Redesigning a minibinder against the Pam3 gp18 domain

The target is a cyanophage baseplate Pam3 plug gp18 domain-containing protein from Pasteurellaceae.

Target sequence: MFTIQLANKNDFITEVNFDDEVFFLHFSWNDTLSFWTLAIENAYNDELASNIVLLPNRPLIEPIRREALPLGELIIVREDNQQIIGRDDFVSGQATLIYIEVDDELPFFA

Starting minibinder, 67 residues: NPYPASAAAAREELAREIAEKLGMSEEEFEKTPFFQKIREKIKKNGIPLSENQVYVVIYFTANRFLQ

Computed backbone of the complex, before any changes:
Amino acid sequence: MFTIQLANKNDFITEVNFDDEVFFLHFSWNDTLSFWTLAIENAYNDELASNIVLLPNRPLIEPIRREALPLGELIIVREDNQQIIGRDDFVSGQATLIYIEVDDELPFFA
Amino acid sequence: NPYPASAAAAREELAREIAEKLGMSEEEFEKTPFFQKIREKIKKNGIPLSENQVYVVIYFTANRFLQ
């Protein structure tokens, strides 16, 4: 598992390697409604998912699970009990976006 | 909302699932190779998590084999 760093911008794309597969993550801050959204694209820039609202303490992929999406899971953890993610909460470190890799899910049998 | 509202709530829910499905206390589960491996990955990768937040990560990592 590893953290994903967000840029200090309202709209940006970052390249990630999830379980040896390249995806593009498109982060957008909705300034009117005050929340972050995520879209996920494959290596060919085909949109796999859009309008994922970033919220803490919940799976981001599992509710929309499709065969082409990353095989692991995205979660957000916070330092406090707030149920929302503010504009600056990732940059400040108050919120952390984590990818849980497939190999992280396998070791129970050891 | 079917998901825990806080890291503390996630830890409590995980403890209930461990007791129900595995017959373990939280203390026993913390000694398992699974828990220790995840804690070591968090530490190795420099992920700045509180003790309760480690349980949030474990909750979502463990979900598949606790089914």

Every structure and outcome here reflects a prediction model's view of the interface, not a laboratory measurement.

The first round makes the swap Lys37→Thr in the binder's third helix, and the predicted interaction with the target is essentially unaffected. Lysine only grazes the target's Pro107, whereas threonine rests against it, and binder Gln53 picks up a contact with target Arg78. These additions appear to count for little, and the starting design remains the parent sequence, the best so far and the one on which the next swap is made.

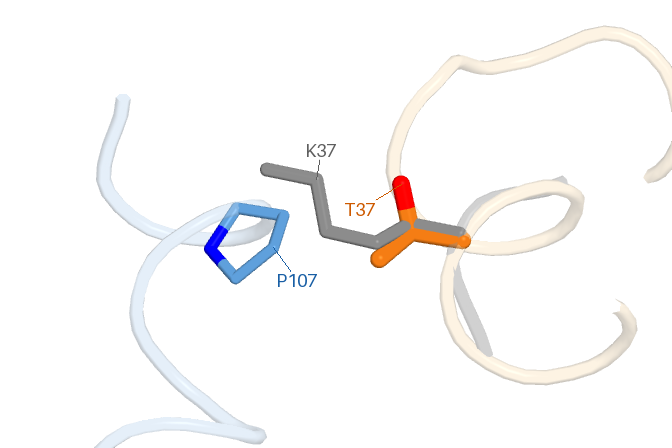
Lys37→Thr beside target Pro107, with the old side chain in gray, the new one in orange and the target in blue. These views use one predicted model apiece and draw its polar contacts as dashes; only those that persist from model to model count as bonds in the text.

Round two combines Lys37→Ile with Lys41→Tyr, a turn further along the same helix, and binding is expected to fall sharply. The binder can no longer be placed reliably, so there are no new contacts to read. In the parent sequence, Lys41 forms a salt bridge with target Asp104, which uncharged tyrosine cannot reproduce. That is a plausible cause, although the swaps cannot be judged separately. Both are dropped.

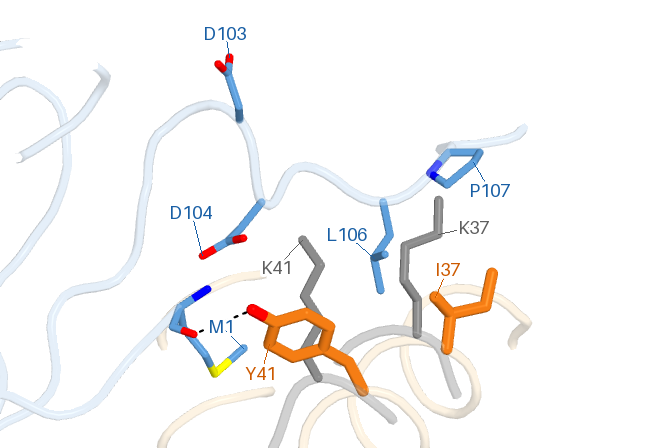
Lys37→Ile and Lys41→Tyr, with target Met1, Asp104 and Pro107.

Round three introduces Leu49→Glu, in the loop before the fourth helix, and Val57→Arg, within that helix. Together they greatly loosen predicted binding. Leu49 normally lies against target Val77 and Ile98, and Val57 against target Met1 and Ile75. The variant has no trustworthy bound structure, but burying charges on such a greasy surface is probably costly, since they must shed water. Neither swap is kept.

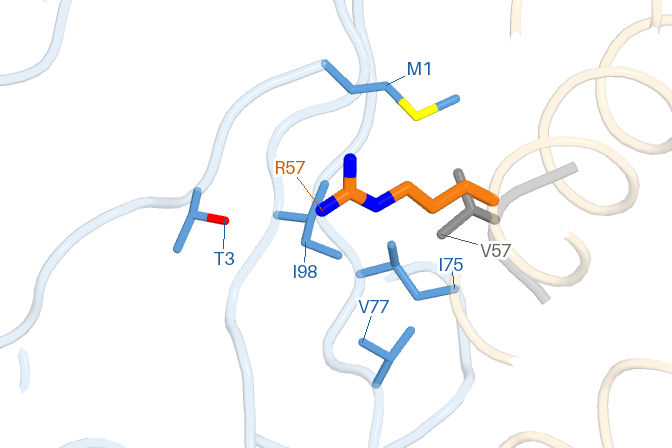
Val57→Arg, with target Met1, Ile75, Val77 and Ile98.

With Ala7→Ser, in the first helix, the modelled interaction is about the same. Alanine brushes target Asn57, and serine adds only glancing contacts with Arg78 and Asp80. Elsewhere, binder Ala5, Ala10 and Gln53 gain packing, while some is lost against target Val77 and Ile98. The gains and losses may cancel, and the parent sequence stands.

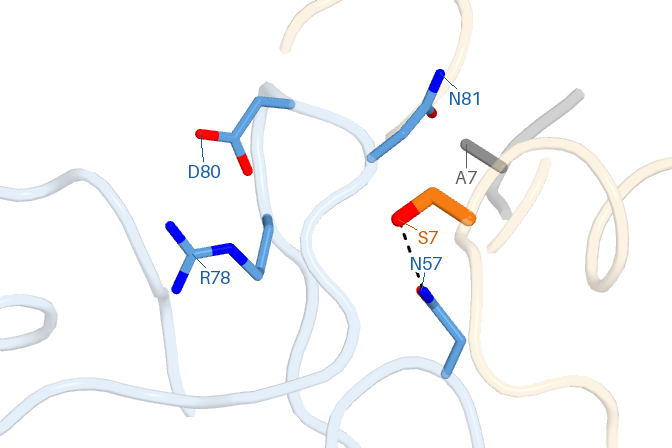
Ala7→Ser, with target Asn57, Arg78, Asp80 and Asn81.

Once Gln53→Glu is made in the fourth helix, binding is expected to increase. Glutamine touches target Val77 and hydrogen-bonds to the backbone of Arg78. Glutamate does both, and also packs against Arg78 and bonds to the backbone of Glu79. A carboxylate readily accepts hydrogen bonds from backbone NH groups, which may be why it suits this loop. The backbones of binder Ala5 and Ala7 also gain bonds to target Asn57 and Arg78, respectively, though some hydrophobic contacts elsewhere disappear. Glu53 joins the parent sequence.

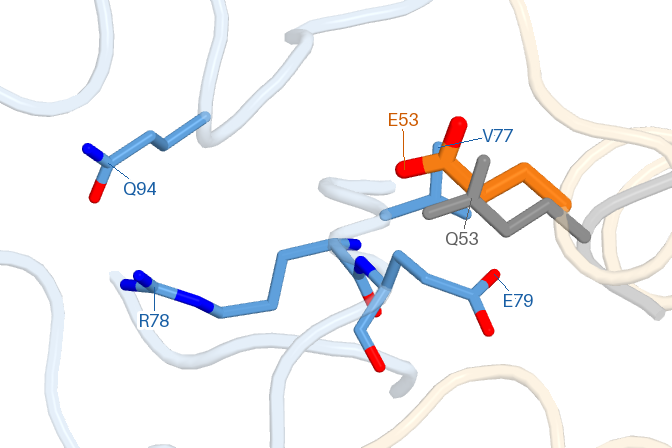
Gln53→Glu, with target Val77, Arg78 and Glu79.

Built into this new parent sequence, Thr61→Trp in the fourth helix loosens predicted binding. Threonine fits against target Ile100, Asp104 and Glu105, and tryptophan trades Asp104 for Met1. Contacts shift well beyond the site, and binder Glu53 ends up close to the like charge of target Glu79. The large ring may force the binder to sit differently. Thr61 stays.

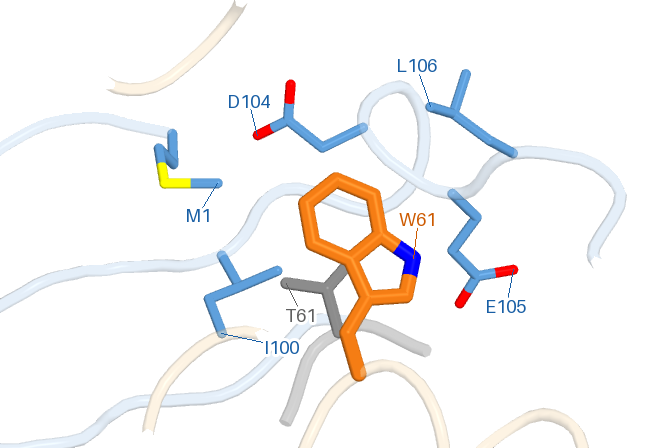
Thr61→Trp, with target Met1, Ile100, Asp104 and Glu105.

Round seven changes the neighboring residue, Phe60→Thr, and the predicted interaction benefits. Phenylalanine spans the target loop from Asn57 to Pro59 and touches Ile75. Threonine gives up the loop, keeps Ile75 and adds Ile100, while binder Glu53 now packs against target Glu79. A compact, branched side chain may let the helix settle better onto the target's strands, so a bigger residue need not be a better one. Thr60 is carried forward.

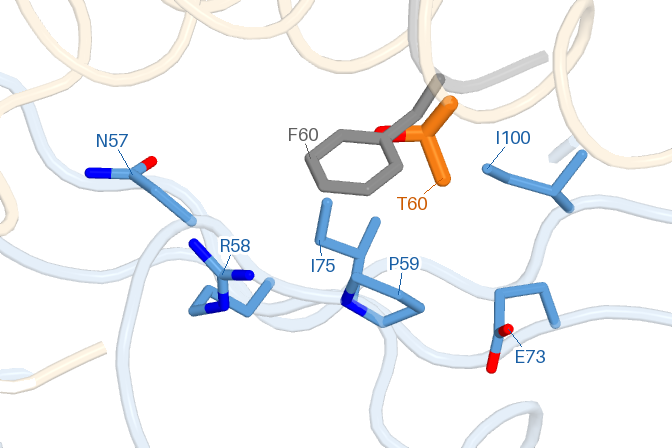
Phe60→Thr, with target Asn57, Arg58, Pro59, Ile75 and Ile100.

With Val56→Met, one turn earlier in that helix, binding is expected to drop steeply. Methionine keeps valine's contact with target Val77 and extends to Asn57. Meanwhile, binder Ala10 loses its own contact with Asn57, and binder Ala7 loses its backbone hydrogen bond to target Arg78. The longer side chain seems to intrude on space that the first helix needs, and valine is retained.

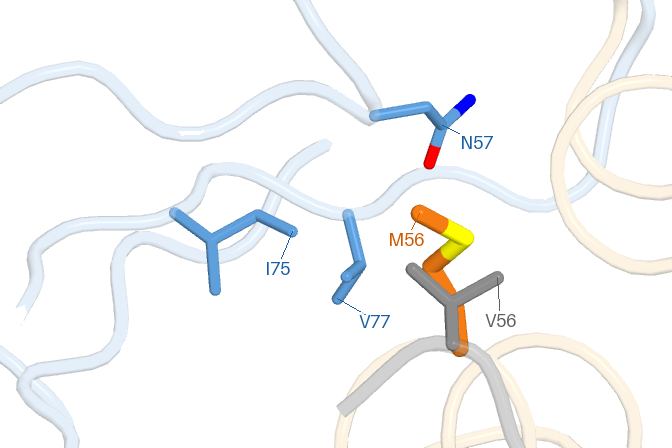
Val56→Met, with target Asn57, Ile75 and Val77.

Placed near the start of the fourth helix, Asn52→Tyr greatly weakens modelled binding. Asparagine hydrogen-bonds to target Glu79. Tyrosine merely leans on Glu79 and instead bonds to and packs against Asn57. The same Ala7 and Ala10 contacts vanish as in the previous round, which suggests again that reaching for target Asn57 from here displaces the first helix. The swap is discarded.

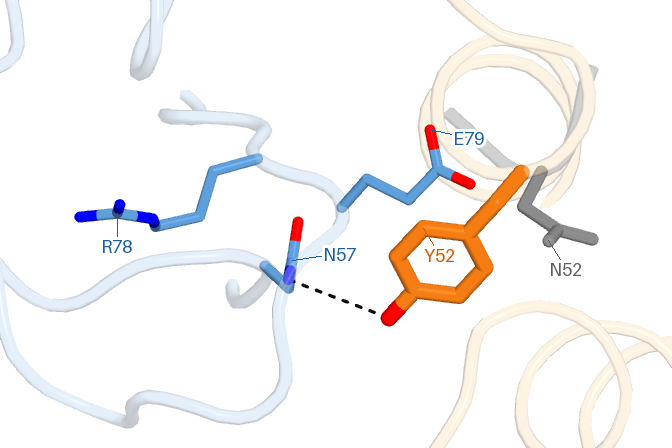
Asn52→Tyr, with target Asn57, Arg78 and Glu79.

Round ten tries Ile42→His in the third helix, and the computed interaction suffers. Both residues lie against target Met1, and binder Leu49 even regains target Val77, so the contacts do not explain the decline. A polar ring may simply be a poorer partner for methionine than isoleucine is. Ile42 remains.

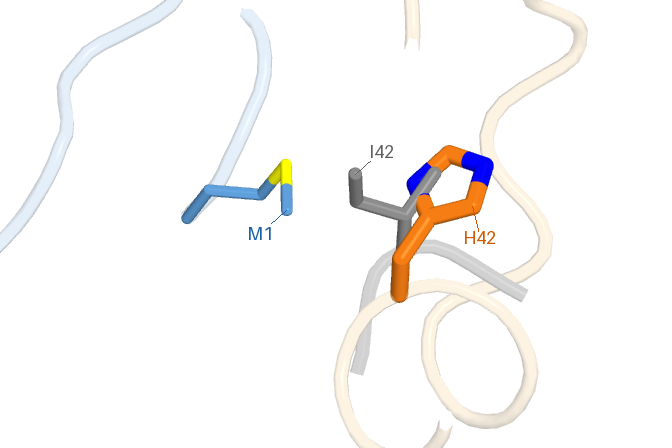
Ile42→His, with target Met1.

When the first helix takes Ala7→Thr, binding is expected to decrease. Alanine's backbone bonds to the backbone of target Arg78. Threonine still bonds to that backbone and adds a hydrogen bond to Asn57, but binder Asn52 loses its bond to target Glu79. The branched side chain may disturb this closely fitted region more than serine did in the starting design. Ala7 is kept.

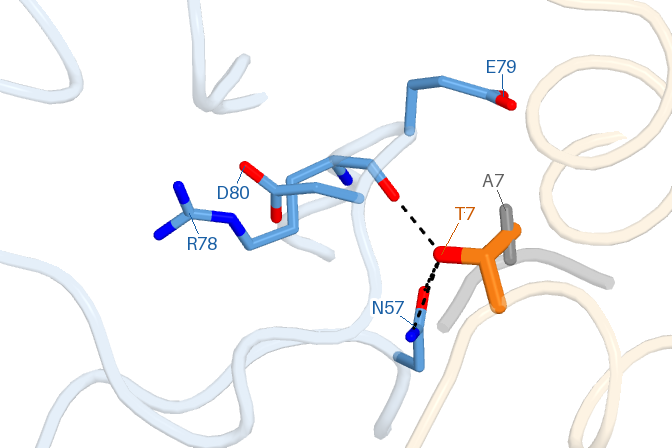
Ala7→Thr, with target Asn57, Arg78 and Glu79.

Engineered into the binder's opening loop, Ala5→Val preserves predicted binding. The hydrogen bond to target Asn57 comes from this residue's backbone and survives the swap. Valine adds packing against target Asn81 and Gln83, but those polar loop residues probably offer little reward for extra hydrocarbon. The parent sequence is unchanged.

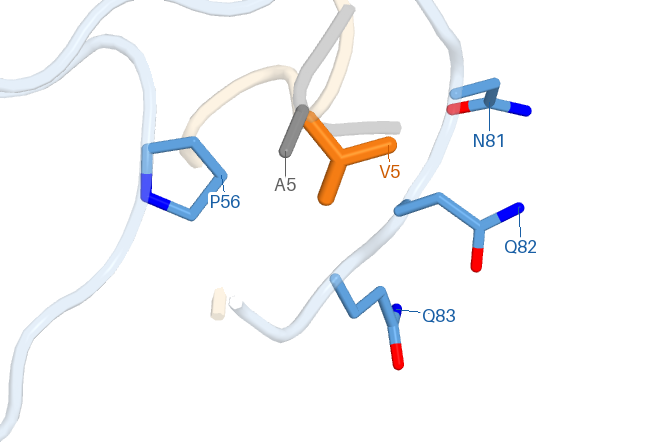
Ala5→Val, with target Asn81, Gln82 and Gln83.

In round thirteen, Leu49→His, the predicted interaction suffers. From its loop, leucine now covers Thr96 and Ile98 on a target strand, whereas histidine finds no lasting contact. Binder Val56 also slips off target Val77. This loss of packing suggests that the site needs an aliphatic side chain, in keeping with the paired swap that put glutamate here. Leu49 stays.

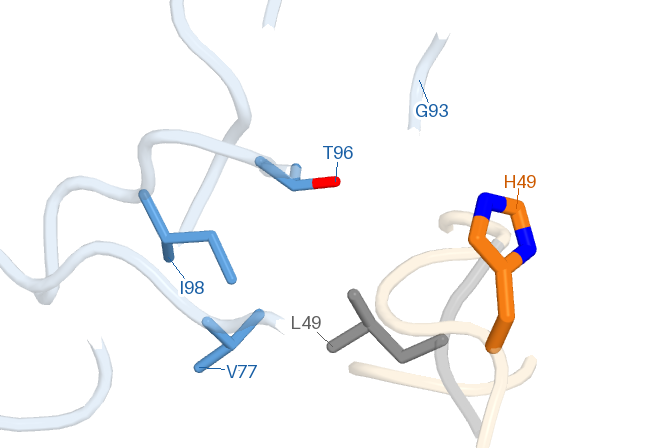
Leu49→His, with target Val77, Thr96 and Ile98.

Once Phe65→Ile is made near the end of the fourth helix, binding is expected to rise. Phenylalanine touches target Phe108, while isoleucine sits against Glu105 and Phe109 in the target's helical tail. Binder Arg64 also gains a hydrogen bond to the backbone of target Gly72. The smaller side chain may let this end of the helix fit more snugly. Ile65 enters the parent sequence.

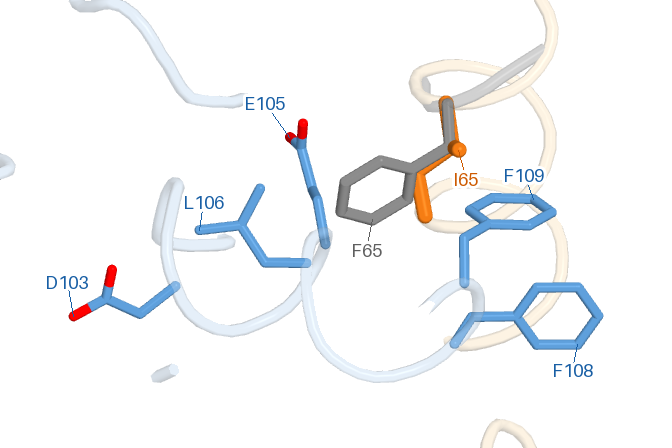
Phe65→Ile, with target Glu105, Phe108 and Phe109.

Introduced into the first helix, Ala7→Glu severely loosens predicted binding. The backbone bond to target Arg78 gives way to packing against Glu79. Binder Ser50 and Asn52 lose their hydrogen bonds to Glu79, Ala5 loses its bond to target Asn57, and the charge of binder Glu53 comes close to that of Glu79. Both bulk and repulsion among acids probably upset the network, and the swap is dropped.

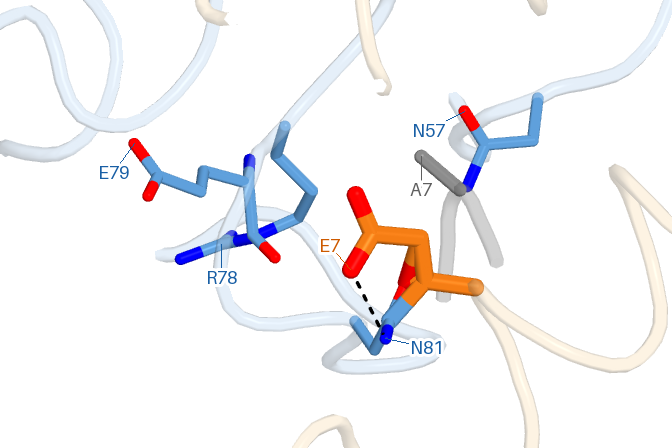
Ala7→Glu, with target Asn57, Arg78 and Glu79.

With Phe34→Trp in the third helix, the modelled interaction hardly changes. Tryptophan keeps phenylalanine's contact with target Phe108, adds packing against Leu106 and hydrogen-bonds to that leucine's backbone. Among other shifts, however, binder Ile38, Arg64 and Ile65 lose contacts with target Met1, Gly72 and Phe109, respectively. It looks like an even trade, and Phe34 remains.

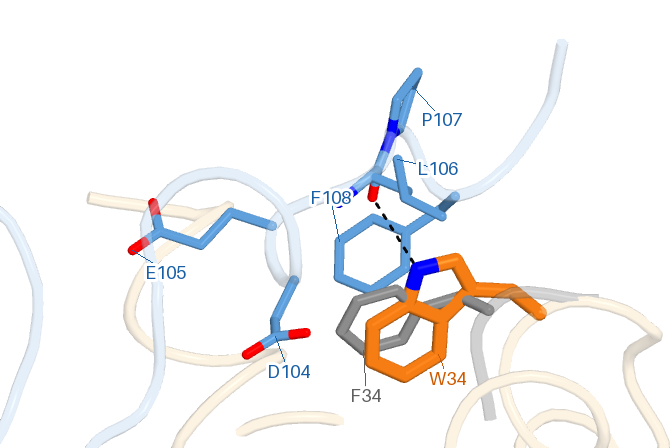
Phe34→Trp, with target Leu106, Pro107 and Phe108.

Round seventeen pairs Ala7→Leu with Glu53→Asp, and binding is expected to fall far below that of the parent sequence. No reliable bound arrangement emerges. Both original residues bond to the backbone of target Arg78, and Glu53 also holds that of Glu79. Leucine may crowd this loop and aspartate may be too short to reach it, but their effects cannot be separated. Neither is retained.

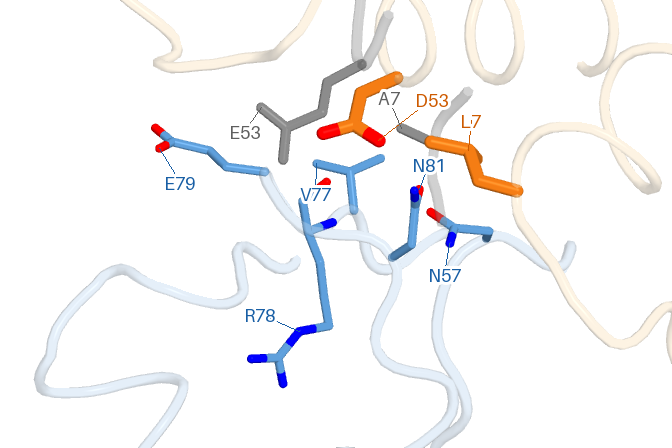
Ala7→Leu and Glu53→Asp, with target Asn57, Val77, Arg78 and Glu79.

Made together, Tyr3→Phe in the opening loop and Ile65→Ala in the fourth helix tighten predicted binding. Phenylalanine lies against target Arg58 as tyrosine did. Alanine keeps isoleucine's contacts with target Glu105 and Phe109 and adds Phe108, although binder Arg64 loses its bond to target Gly72. A lone methyl group may allow the target's tail to come closer, but either swap could account for the gain. Both are carried forward.

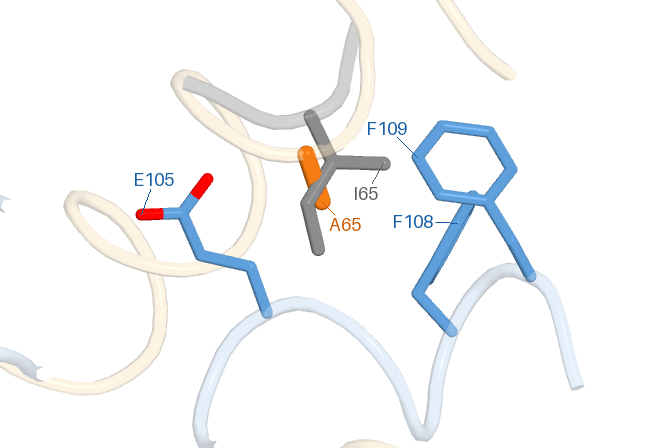
Ile65→Ala, with target Glu105, Phe108 and Phe109.

Round nineteen makes Ala65→Phe with Phe3 still in place, and the predicted interaction suffers. Alanine nestles among target Glu105, Phe108 and Phe109, while the ring touches only Phe109. Together with the isoleucine result, this suggests that phenylalanine is too bulky here, though it does not settle whether alanine beats isoleucine. Ala65 stays.

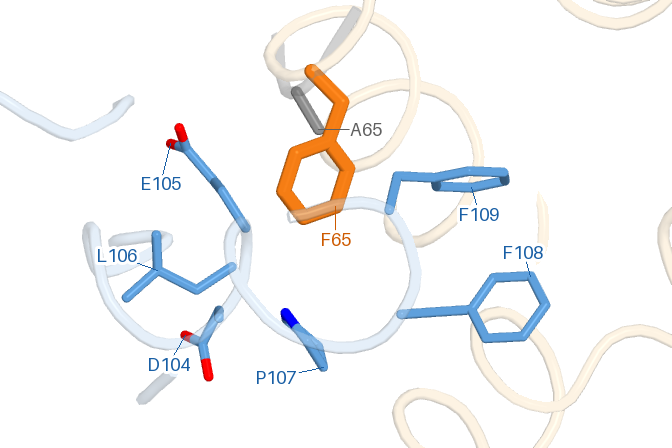
Ala65→Phe, with target Glu105, Phe108 and Phe109.

The best design overall differs from the start by Tyr3→Phe, Gln53→Glu, Phe60→Thr and Phe65→Ala. It is predicted to bind far better than the starting design, and its interface is modelled with confidence.

Final sequence: NPFPASAAAAREELAREIAEKLGMSEEEFEKTPFFQKIREKIKKNGIPLSENEVYVVIYTTANRALQ

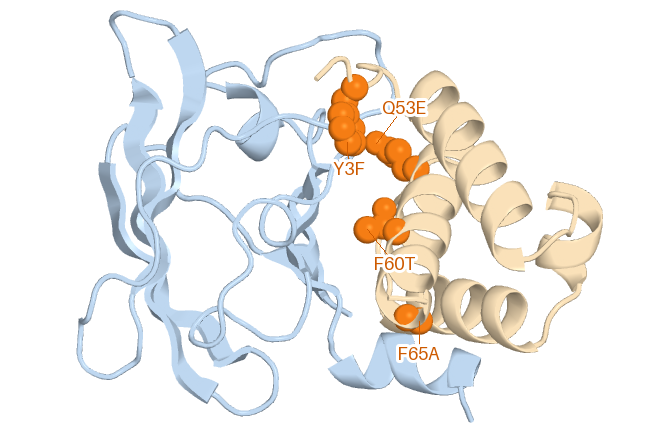
The final complex, with the target in pale blue, the binder in pale orange and the side chains that differ from the start as orange spheres.

Against this target, the predictions favor a binder that covers Met1 and the strand surface around Ile75, Val77, Ile98 and Ile100 with uncharged side chains of modest size. Binder Ile38, Ile42, Leu49, Val56 and Val57 supply the aliphatic packing, and Thr60 and Thr61 both fare better than the aromatic residues seen in their places.

At the target's Asn57 and its Arg78 and Glu79 loop, the predictions favor an undisturbed hydrogen-bond network. Binder Glu53 grips the target backbone, Ser50 and Asn52 bond to Glu79, and the backbones of Ala5 and Ala7 hold Asn57 and Arg78. Binder position 7 does best with something as small as alanine or serine, whereas positions 5, 34 and 37 each tolerate the single swap tried there. Toward the target's helical tail, the favored design has Lys41 paired with target Asp104, Arg64 paired with target Glu62 and Glu105, and a residue smaller than phenylalanine at position 65, although neither salt bridge is tested alone.

The predictions argue against charges or histidine on the hydrophobic surface, a further acid at binder position 7 beside target Glu79, and larger side chains at binder positions 7, 52, 56 and 61, where a new contact repeatedly comes at the expense of existing ones.